The target, a protein adenylyltransferase from Bacilli (possibly a single domain of it), had this sequence: MEKYNFGEDASYLLSHNKLGIQTLEQLEVAEAYAFMIRALEIENGLYQIPAFTKEGFIDLHRYLFQDIYHFAGEFRKVQLSKGTTRFCQFQYIDRMADEIFGALHTEGSWQDIAMAAKRLAYFKTEMNMLHPFREGNGRAIRIFIHAYARTKGYEWDYTNLVKEEYIKAMIESVVDTTALEAIFLKTLYK

The starting design, a 63-residue minibinder, had this one: MTREELLELAQEFKSLFKELSDANSSKDSSSDDEVEEALNDVLNFFDSAKELLEYAKEYFGLW

Co-folded model of the target and the binder:
């Protein structure tokens, strides 16, 4: 569960969960279980992302969070920021998503793992800056990027990610993707 | 954990969460005891499924 700069996140999530959970502590646990059950189903082939499109990403988020949040698969209608990062203005999310996923659709094959790392860092950063959902963006983007890399012939072993290094690279990627590219270069394989 | 065991736990989890969700979506105040019972069933499931959560945290690198 991510913390955003506007301090009403707990109130919003508590009022929009499907389970009537009234404490943040219980909601965090329930969300973790709800997400993990669906993520394990994806890992075991019980769900596949329908297409690598805007609609496919929306459906992935719906699938991952359908048990816990009424807003699963729905683009946010409020501004979000975290630290000094200002995410896409909500009025432009739909248009910006069309541009990002349009570019992803026209992406060609990658010559080598260095190019794969560079292109995956680019798309992951663009999707992170889009940040189209009220919650669950990071987890949905990571699963989507992993599945997308597979369509290009690459596996992404994110079980070897160092959490602090990864978070720092994502923060830096707003202006410089070099650290994120280095993480992909260490964790991708054919 | 076997694939079959995972599927059984996933089905139990989904059933309990659906039951709680259905109970909570009721606007009938007479359902307060039903909501409390469903919540307790979910919390008991969390206790019995702690190994699944720990396995998946390591496997997915959840943070």
């Amino acid at each position: 569960m991510e913390k955003y700069n506007f301090g009403e996140d707990a109130s919003y999530l508590l009022s929009h969960n499907k389970l009537g959970i009234q404490t943040l502590e219980q909601l965090e646990v329930a969300e973790a279980y709800a997400f993990m059950i669906r993520a394990l189903e994806i890992e075991n082939g019980l769900y596949q992302i329908p297409a690598f499109t805007k609609e496919g990403f929306i459906d992935l988020h719906r699938y991952l969070f359908q048990d816990i949040y009424h807003f699963a698969g729905e683009f946010r209608k409020v501004q979000l920021s975290k630290g000094t990062t200002r995410f896409c203005q909500f009025q432009y999310i739909d248009r910006m998503a069309d541009e990002i996923f349009g570019a992803l659709h026209t992406e060609g094959s990658w010559q080598d793992i260095a190019m794969a790392a560079k292109r995956l860092a680019y798309f992951k950063t663009e999707m992170n800056m889009l940040h189209p959902f009220r919650e669950g963006n990071g987890r949905a983007i990571r699963i989507f990027i992993h599945a997308y890399a597979r369509t290009k012939g690459y596996e992404w072993d994110y079980t070897n990610l160092v959490k602090e290094e990864y978070i720092k690279a994502m923060i830096e990627s707003v202006v410089d993707t070099t650290a994120l590219e280095a993480i992909f270069l260490k964790t991708l394989y054919k | 954990m076997t694939r079959e065991e995972l599927l059984e736990l996933a089905q139990e989890f989904k059933s309990l969460f659906k039951e709680l969700s259905d109970a909570n979506s009721s606007k009938d105040s007479s359902s307060d005891d039903e909501v409390e019972e469903a919540l307790n069933d979910v919390l008991n499931f969390f206790d019995s499924a702690k190994e699944l959560l720990e396995y998946a945290k390591e496997y997915f690198g959840l943070w």

The site was largely helical. On the target, Tyr33, Met36, Ile37 and Leu40 formed a greasy stripe, with Leu19 on a loop toward one end and Leu161, Lys163 and Tyr166 in a separate patch. The binder met this surface with two helices and a short tail, and its Lys14 made a salt bridge to target Glu41. All structures and outcomes described here are model predictions, unverified by experiment.

Trial 1 made three changes to the binder, A10F+L43Q+W63D. Ala10 had grazed target Ile37, Leu43 had grazed target Gln26, and Trp63 had rested against target Leu161, Lys163 and Tyr166. The binder bearing these changes was predicted to stick far worse than the starting design. It could not be placed reliably on the target, so there were no new contacts to read. Trading a large ring for a small acid may have cost the tail its hold, though either other change could have contributed.

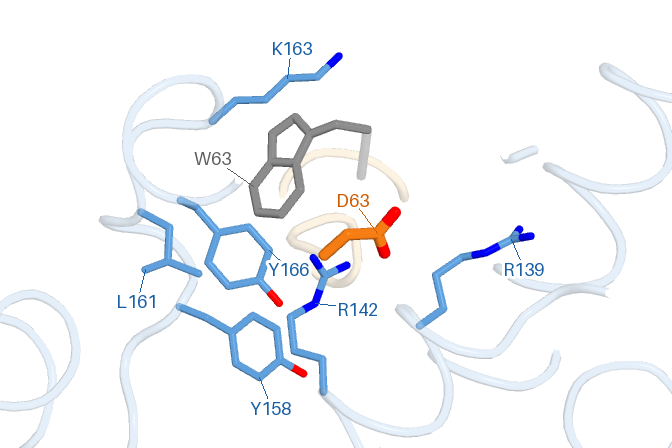
W63D near target Leu161, Lys163 and Tyr166, with the variant laid onto the earlier design's pose (old side chain gray, new one orange, target residues blue). Dashes in these pictures mark polar contacts in a single prediction; the text counts only contacts that most of the models share.

Trial 2 tested F17I+Y55W. Phe17, on the first helix, had touched target Leu19, Ala30, Ala34 and Asp67, while Tyr55, on the second, had no consistent partner. This variant was predicted to bind about as tightly as the starting design, which was retained. Ile17 kept only target Leu19, and Trp55 found no steady contact. New packing by binder Leu6 and Leu62 may have offset the loss.

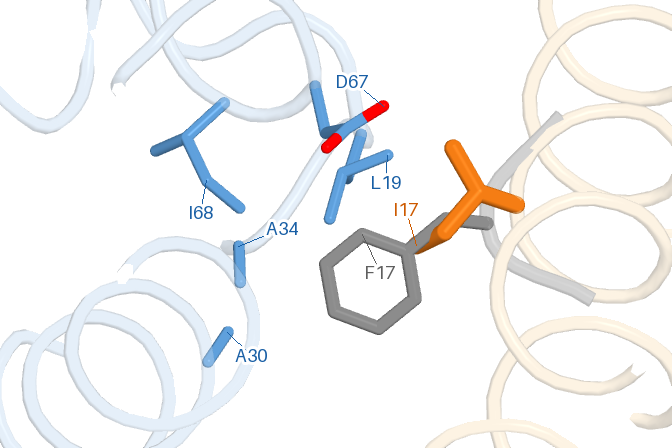
F17I beside target Leu19, Ala30, Ala34 and Asp67.

Trial 3 introduced L52F+Y59R on the second helix. Leu52 had only brushed target Met36, and Tyr59 target Glu43 and Thr159. The variant's affinity was estimated to be higher than that of the starting design, and both changes were carried forward. Phe52 lay against target Ile37 and Leu40, and Arg59 formed a salt bridge with target Glu43. A larger hydrophobe on the stripe and a positive charge beside an acid were both plausible gains, but their shares could not be separated.

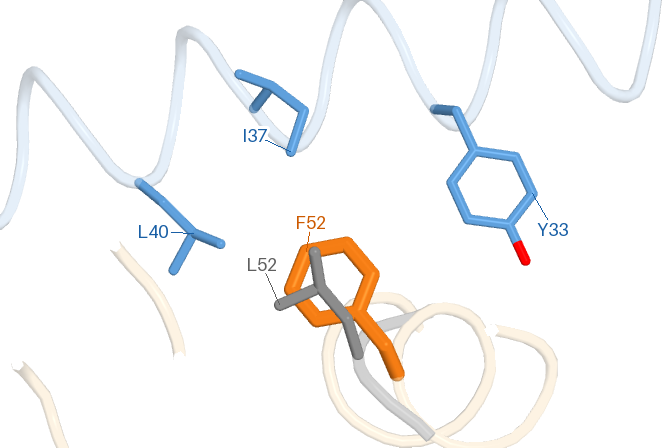
L52F with target Tyr33, Ile37 and Leu40.

Trial 4 combined F17A+A56D. Phe17 had spanned target Leu19, Ala30, Ala34 and Asp67, and Ala56 had sat on target Met36. Compared with the best design so far, the pair was predicted to reduce affinity and was dropped. Ala17 hardly reached target Leu19, while Asp56 pressed against target Met36 and Leu40. Lost packing and the cost of placing a charge among greasy side chains were both likely penalties.

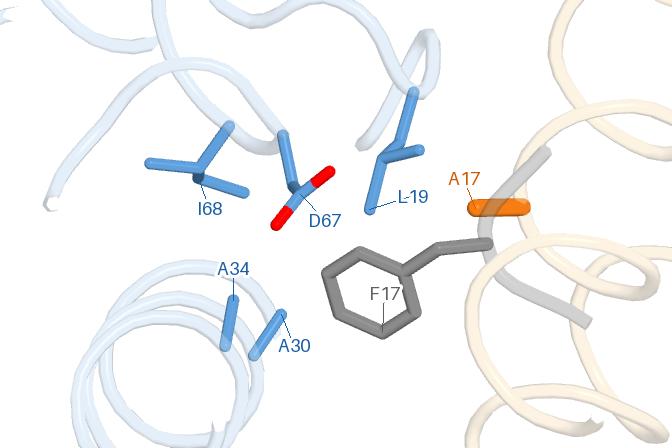
F17A with target Leu19, Ala30, Ala34 and Asp67.

Trial 5 put tyrosines at two positions with F17Y+L43Y. Phe17 had occupied its place between target Leu19 and Ala34, and Leu43 had leaned on target Gln26. The changes spared predicted affinity without improving it, and were not kept. Both tyrosines preserved the old contacts and added hydrogen bonds to the target backbone, Tyr17 at Ala30 and Tyr43 at Gln26. Such bonds may only repay the cost of taking a hydroxyl out of water.

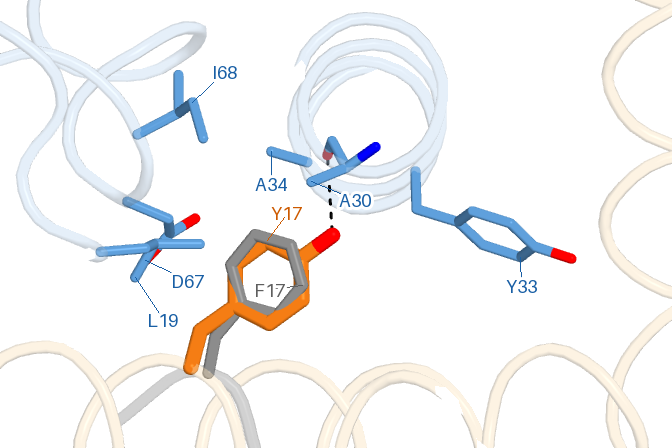
F17Y among target Leu19, Ala30, Tyr33, Ala34 and Asp67.

Trial 6 tested R3I+L20M+R59L. Arg3 had hydrogen-bonded to target Asn44, Leu20 had touched target Leu19, and Arg59 had paired with target Glu43. The binder bearing all three was expected to stick about as well as the best design so far, and did not replace it. Both polar links vanished, while Met20 stayed on target Leu19 and binder Asn24 gained a hydrogen bond to the backbone of target Lys18. Either the lost links were worth little or gains elsewhere covered them.

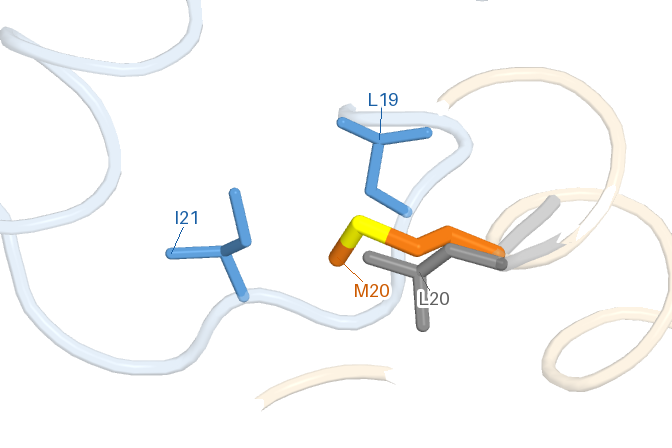
L20M next to target Leu19 and Ile21.

Trial 7 brought together F17L+S21V+L62V. Phe17 had covered target Leu19, Ala30, Ala34 and Asp67, Ser21 had skimmed target Lys18 and Leu19, and Leu62 had met target Phe35, Met36 and Arg139. This variant was predicted to bind less tightly than the best design so far and was set aside. Leu17 lost both target alanines, Val21 settled against target Lys18, and Val62 no longer reached target Arg139. Since isoleucine had been tolerated at 17, losing the ring was not an obvious explanation by itself.

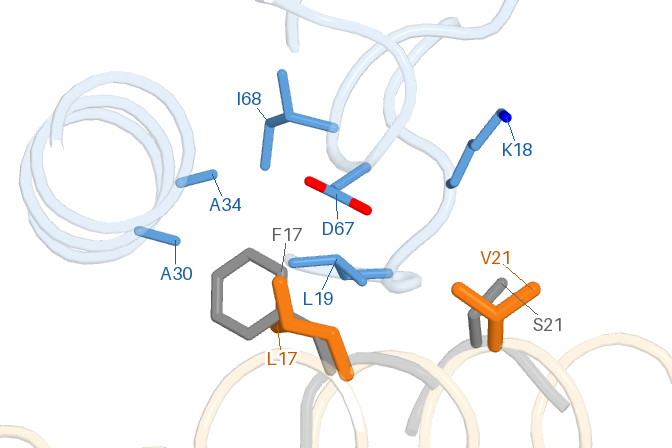
F17L+S21V with target Lys18, Leu19, Ala30, Ala34 and Asp67.

Trial 8 made the changes R3M+A10F+L43M. Arg3 had bonded to target Asn44, Ala10 had rested on target Ile37, and Leu43 on target Gln26. Affinity was estimated to be lower than that of the best design so far, so none was kept. Met3 lost the hydrogen bond, Met43 stayed on target Gln26, and Phe10 touched target Ile37 and Leu40. Binder Phe17 slipped off target Asp67, hinting that the added bulk at 10 had nudged the helix.

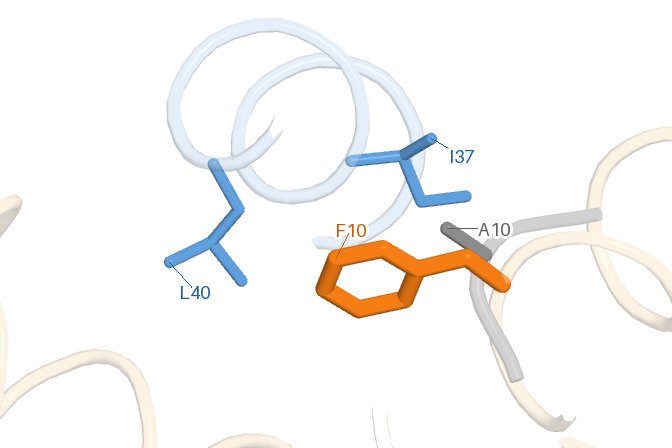
A10F facing target Ile37 and Leu40.

Trial 9 tested L20M+G61N. Leu20 had lain against target Leu19, and the backbone of Gly61, in the tail, had hydrogen-bonded to target Arg142. Compared with the best design so far, the pair was predicted to preserve affinity, and it was not adopted. Met20 extended to target Ile21, while Asn61 gave up target Arg142 for packing and a hydrogen bond at the backbone of target Tyr158. The tail seemed to have exchanged one hold for a comparable one.

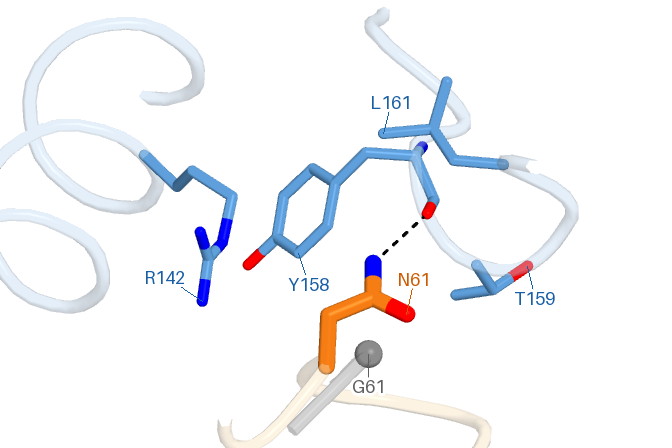
G61N near target Arg142, Tyr158, Thr159 and Leu161.

Trial 10 introduced F13Y+L43K. Phe13 had nestled against target Tyr33 and Ile37, and Leu43 against target Gln26. These changes severely compromised predicted affinity and were discarded. No dependable arrangement of the complex emerged. A hydroxyl at 13 might have been buried without a partner, or the charge at 43 might have been unwelcome, but the trial could not distinguish the two.

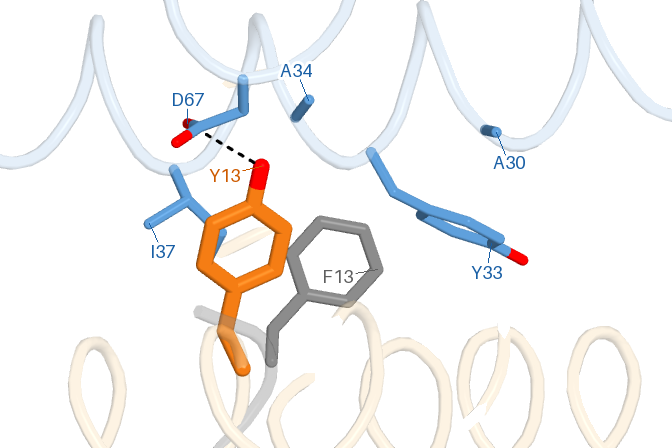
F13Y with target Ala30, Tyr33, Ala34 and Ile37.

Trial 11 combined L6V+F13S+L53V. Leu6 had contacted target Leu40, Phe13 target Tyr33 and Ile37, and Leu53 target Ala32, Tyr33 and Met36. The binder bearing them was modelled as sticking far worse than the best design so far, which stayed in place. Val6 kept its contact, but Ser13 retained only target Ile37, and Val53 only target Tyr33. Shrinking three side chains together probably left the stripe poorly covered.

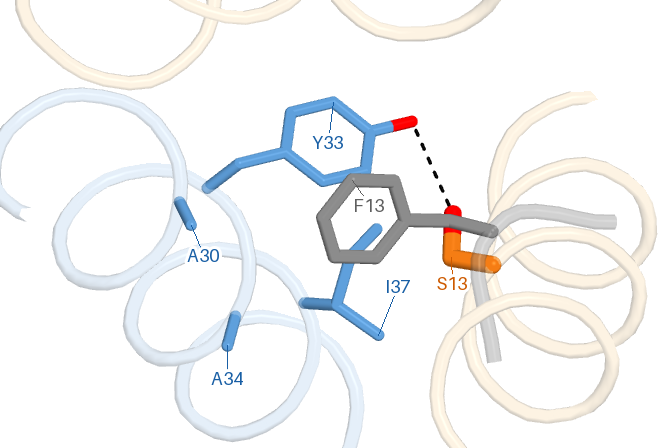
F13S opposite target Ala30, Tyr33, Ala34 and Ile37.

Trial 12 tested S21W+A56M. Ser21 had lightly touched target Lys18 and Leu19, and Ala56 had sat on target Met36. This variant was predicted to bind far less tightly than the best design so far and was dropped. Its position on the target was too uncertain to interpret. Both changes enlarged small residues facing the target, so crowding was a reasonable guess.

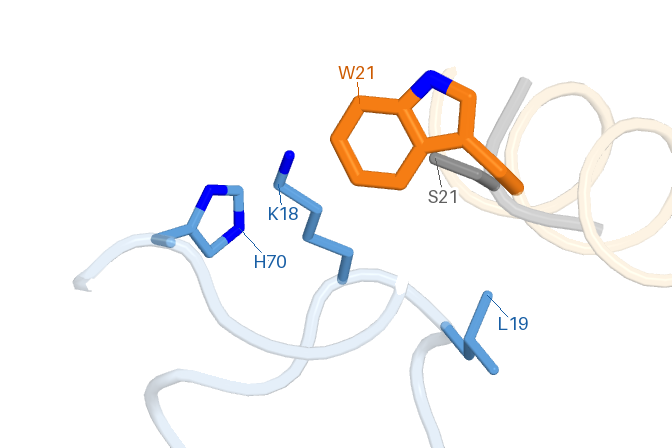
S21W near target Lys18, Leu19 and His70.

Trial 13 altered the tail with G61P+L62T. Gly61 had bonded through its backbone to target Arg142, and Leu62 had touched target Phe35, Met36 and Arg139. The variant's affinity was estimated to be higher than that of the best design so far, and both changes were kept. Pro61 retained the bond and added contact with target Tyr158. Thr62 stayed on target Met36 and made a backbone-to-backbone hydrogen bond with target Met1, while the backbone of binder Trp63 also engaged target Arg142. Proline restricts backbone motion, so the pair may have held the tail in a shape suited to these bonds.

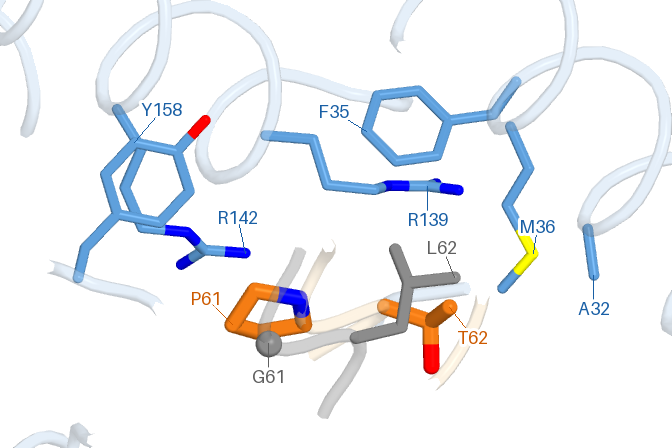
G61P+L62T with target Phe35, Met36, Arg139, Arg142 and Tyr158.

Trial 14 made the changes S21A+F60H. Ser21 now rested on target Lys18, and Phe60 on target Phe35, Ala39, Leu40 and Glu43. Compared with the best design so far, the pair was predicted to enhance affinity and was carried forward. Ala21 kept its contact, and His60 remained on target Ala39 and Leu40 while hydrogen-bonding to target Glu43. A polar ring probably suited this border between greasy and acidic surface, and alanine may have steadied the first helix.

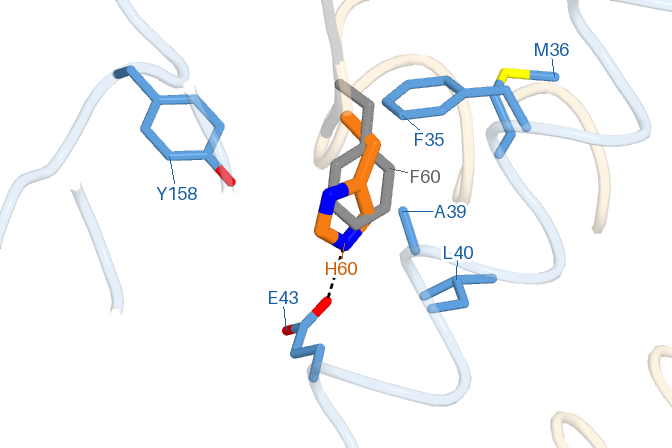
F60H beside target Phe35, Ala39, Leu40 and Glu43.

Trial 15 tested A10G+N24V+L53E. Ala10 had grazed target Ile37 and Glu41, Asn24 had touched target Leu19 and bonded to its backbone, and Leu53 had lain on target Tyr33. The changes boosted predicted affinity over the best design so far, and all three were kept. Gly10 remained just within reach of target Ile37, Val24 covered target Leu19 and Gly20, and Glu53 added a hydrogen bond to its packing with target Tyr33. Valine's fit to the greasy loop and glutamate's pairing with the tyrosine were likely benefits, though neither was isolated.

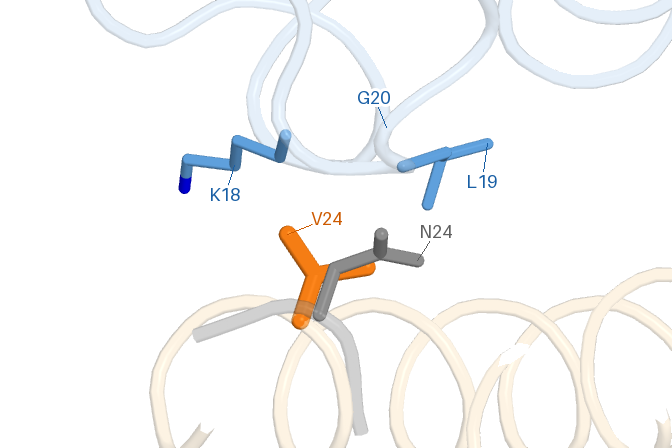
N24V against target Lys18, Leu19 and Gly20.

Trial 16 introduced F46L+A49S on the second helix. Phe46 had touched target Val29, Ala30 and Tyr33, with a hydrogen bond from its backbone to that tyrosine, which Ala49 had only brushed. The binder bearing the pair was expected to stick worse than the best design so far and was rejected. Leu46 kept target Tyr33 and the bond but lost target Val29 and Ala30, while Ser49 remained marginal. The ring's broader reach was probably what was missed.

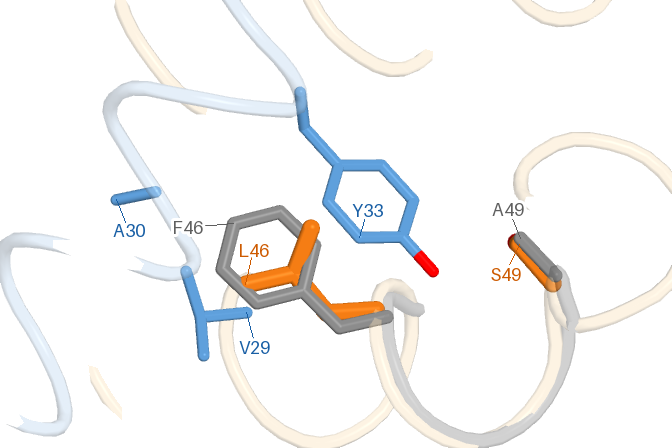
F46L+A49S with target Val29, Ala30 and Tyr33.

Trial 17 combined F13M+R59H+W63F. Phe13 had contacted target Tyr33 and Ile37, Arg59 had paired with target Glu43, and Trp63 had rested on target Lys163 and Tyr166, its backbone bonded to target Arg142. This variant was predicted to bind less tightly than the best design so far and was not kept. Met13 and Phe63 preserved the old partners, with Phe63 adding target Leu161, but His59 lost the salt bridge, and binder Arg3 lost its bonds to target Asn44. Because similar polar losses had been tolerated in trial 6, a poorer fit at 13 or 63 was also possible.

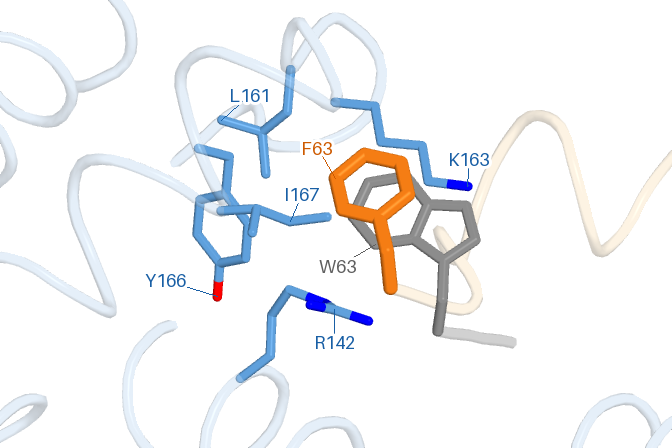
W63F among target Arg142, Leu161, Lys163 and Tyr166.

Trial 18 tested L7M+E58K. Leu7 had touched target Asn44 and Leu46, and Glu58 had skimmed target Thr159. The variant's affinity was estimated to be close to that of the best design so far, and neither change was adopted. Met7 kept the same partners, and Lys58 only brushed target Thr159 and Asn160. Position 58 was probably too peripheral for its charge to matter much.

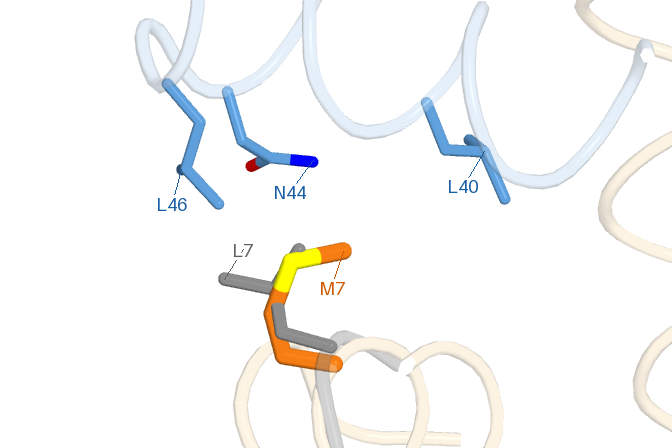
L7M with target Leu40, Asn44 and Leu46.

The best design overall came from trial 15 and carried A10G+S21A+N24V+L52F+L53E+Y59R+F60H+G61P+L62T. It was predicted to bind far better than the start, with a confidently modelled interface. Its sequence was: MTREELLELGQEFKSLFKELADAVSSKDSSSDDEVEEALNDVLNFFDSAKEFEEYAKERHPTW

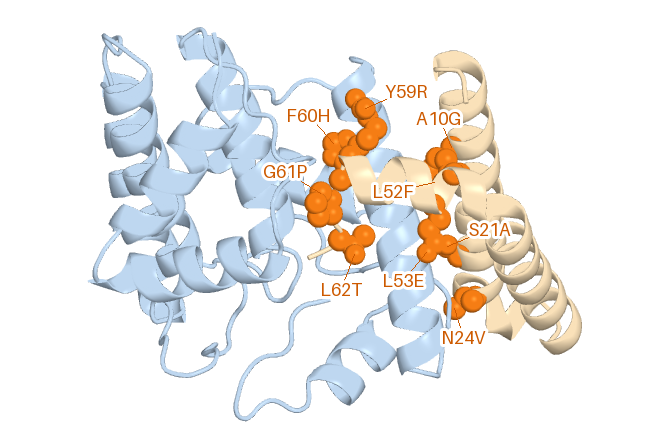
The whole final complex, with the target pale blue, the binder pale orange and the side chains that differ from the start shown as orange spheres.

Taken together, the predictions favored broad aromatic cover of the target's greasy stripe, with binder Phe13, Phe46 and Phe52 gathered around target Tyr33, Ile37 and Leu40. By target Leu19, they favored hydrophobic side chains at binder positions 17, 20 and 24, with some latitude: isoleucine or tyrosine at 17 and methionine at 20 were tolerated. Polar groups suited places with a ready partner, namely binder Glu53 at target Tyr33, and binder Arg59 and His60 at target Glu43, although the salt bridge did not appear essential. In the tail, the favored arrangement was Pro61, Thr62 and Trp63, offering backbone bonds to target Arg142 and a large ring to target Lys163 and Tyr166.

The predictions argued against bulk at binder positions 10, 21 and 56, charge at 43 or 56, and replacing the phenylalanines at 13 and 46. Every trial changed several residues at once, so these preferences remained inferences from combinations.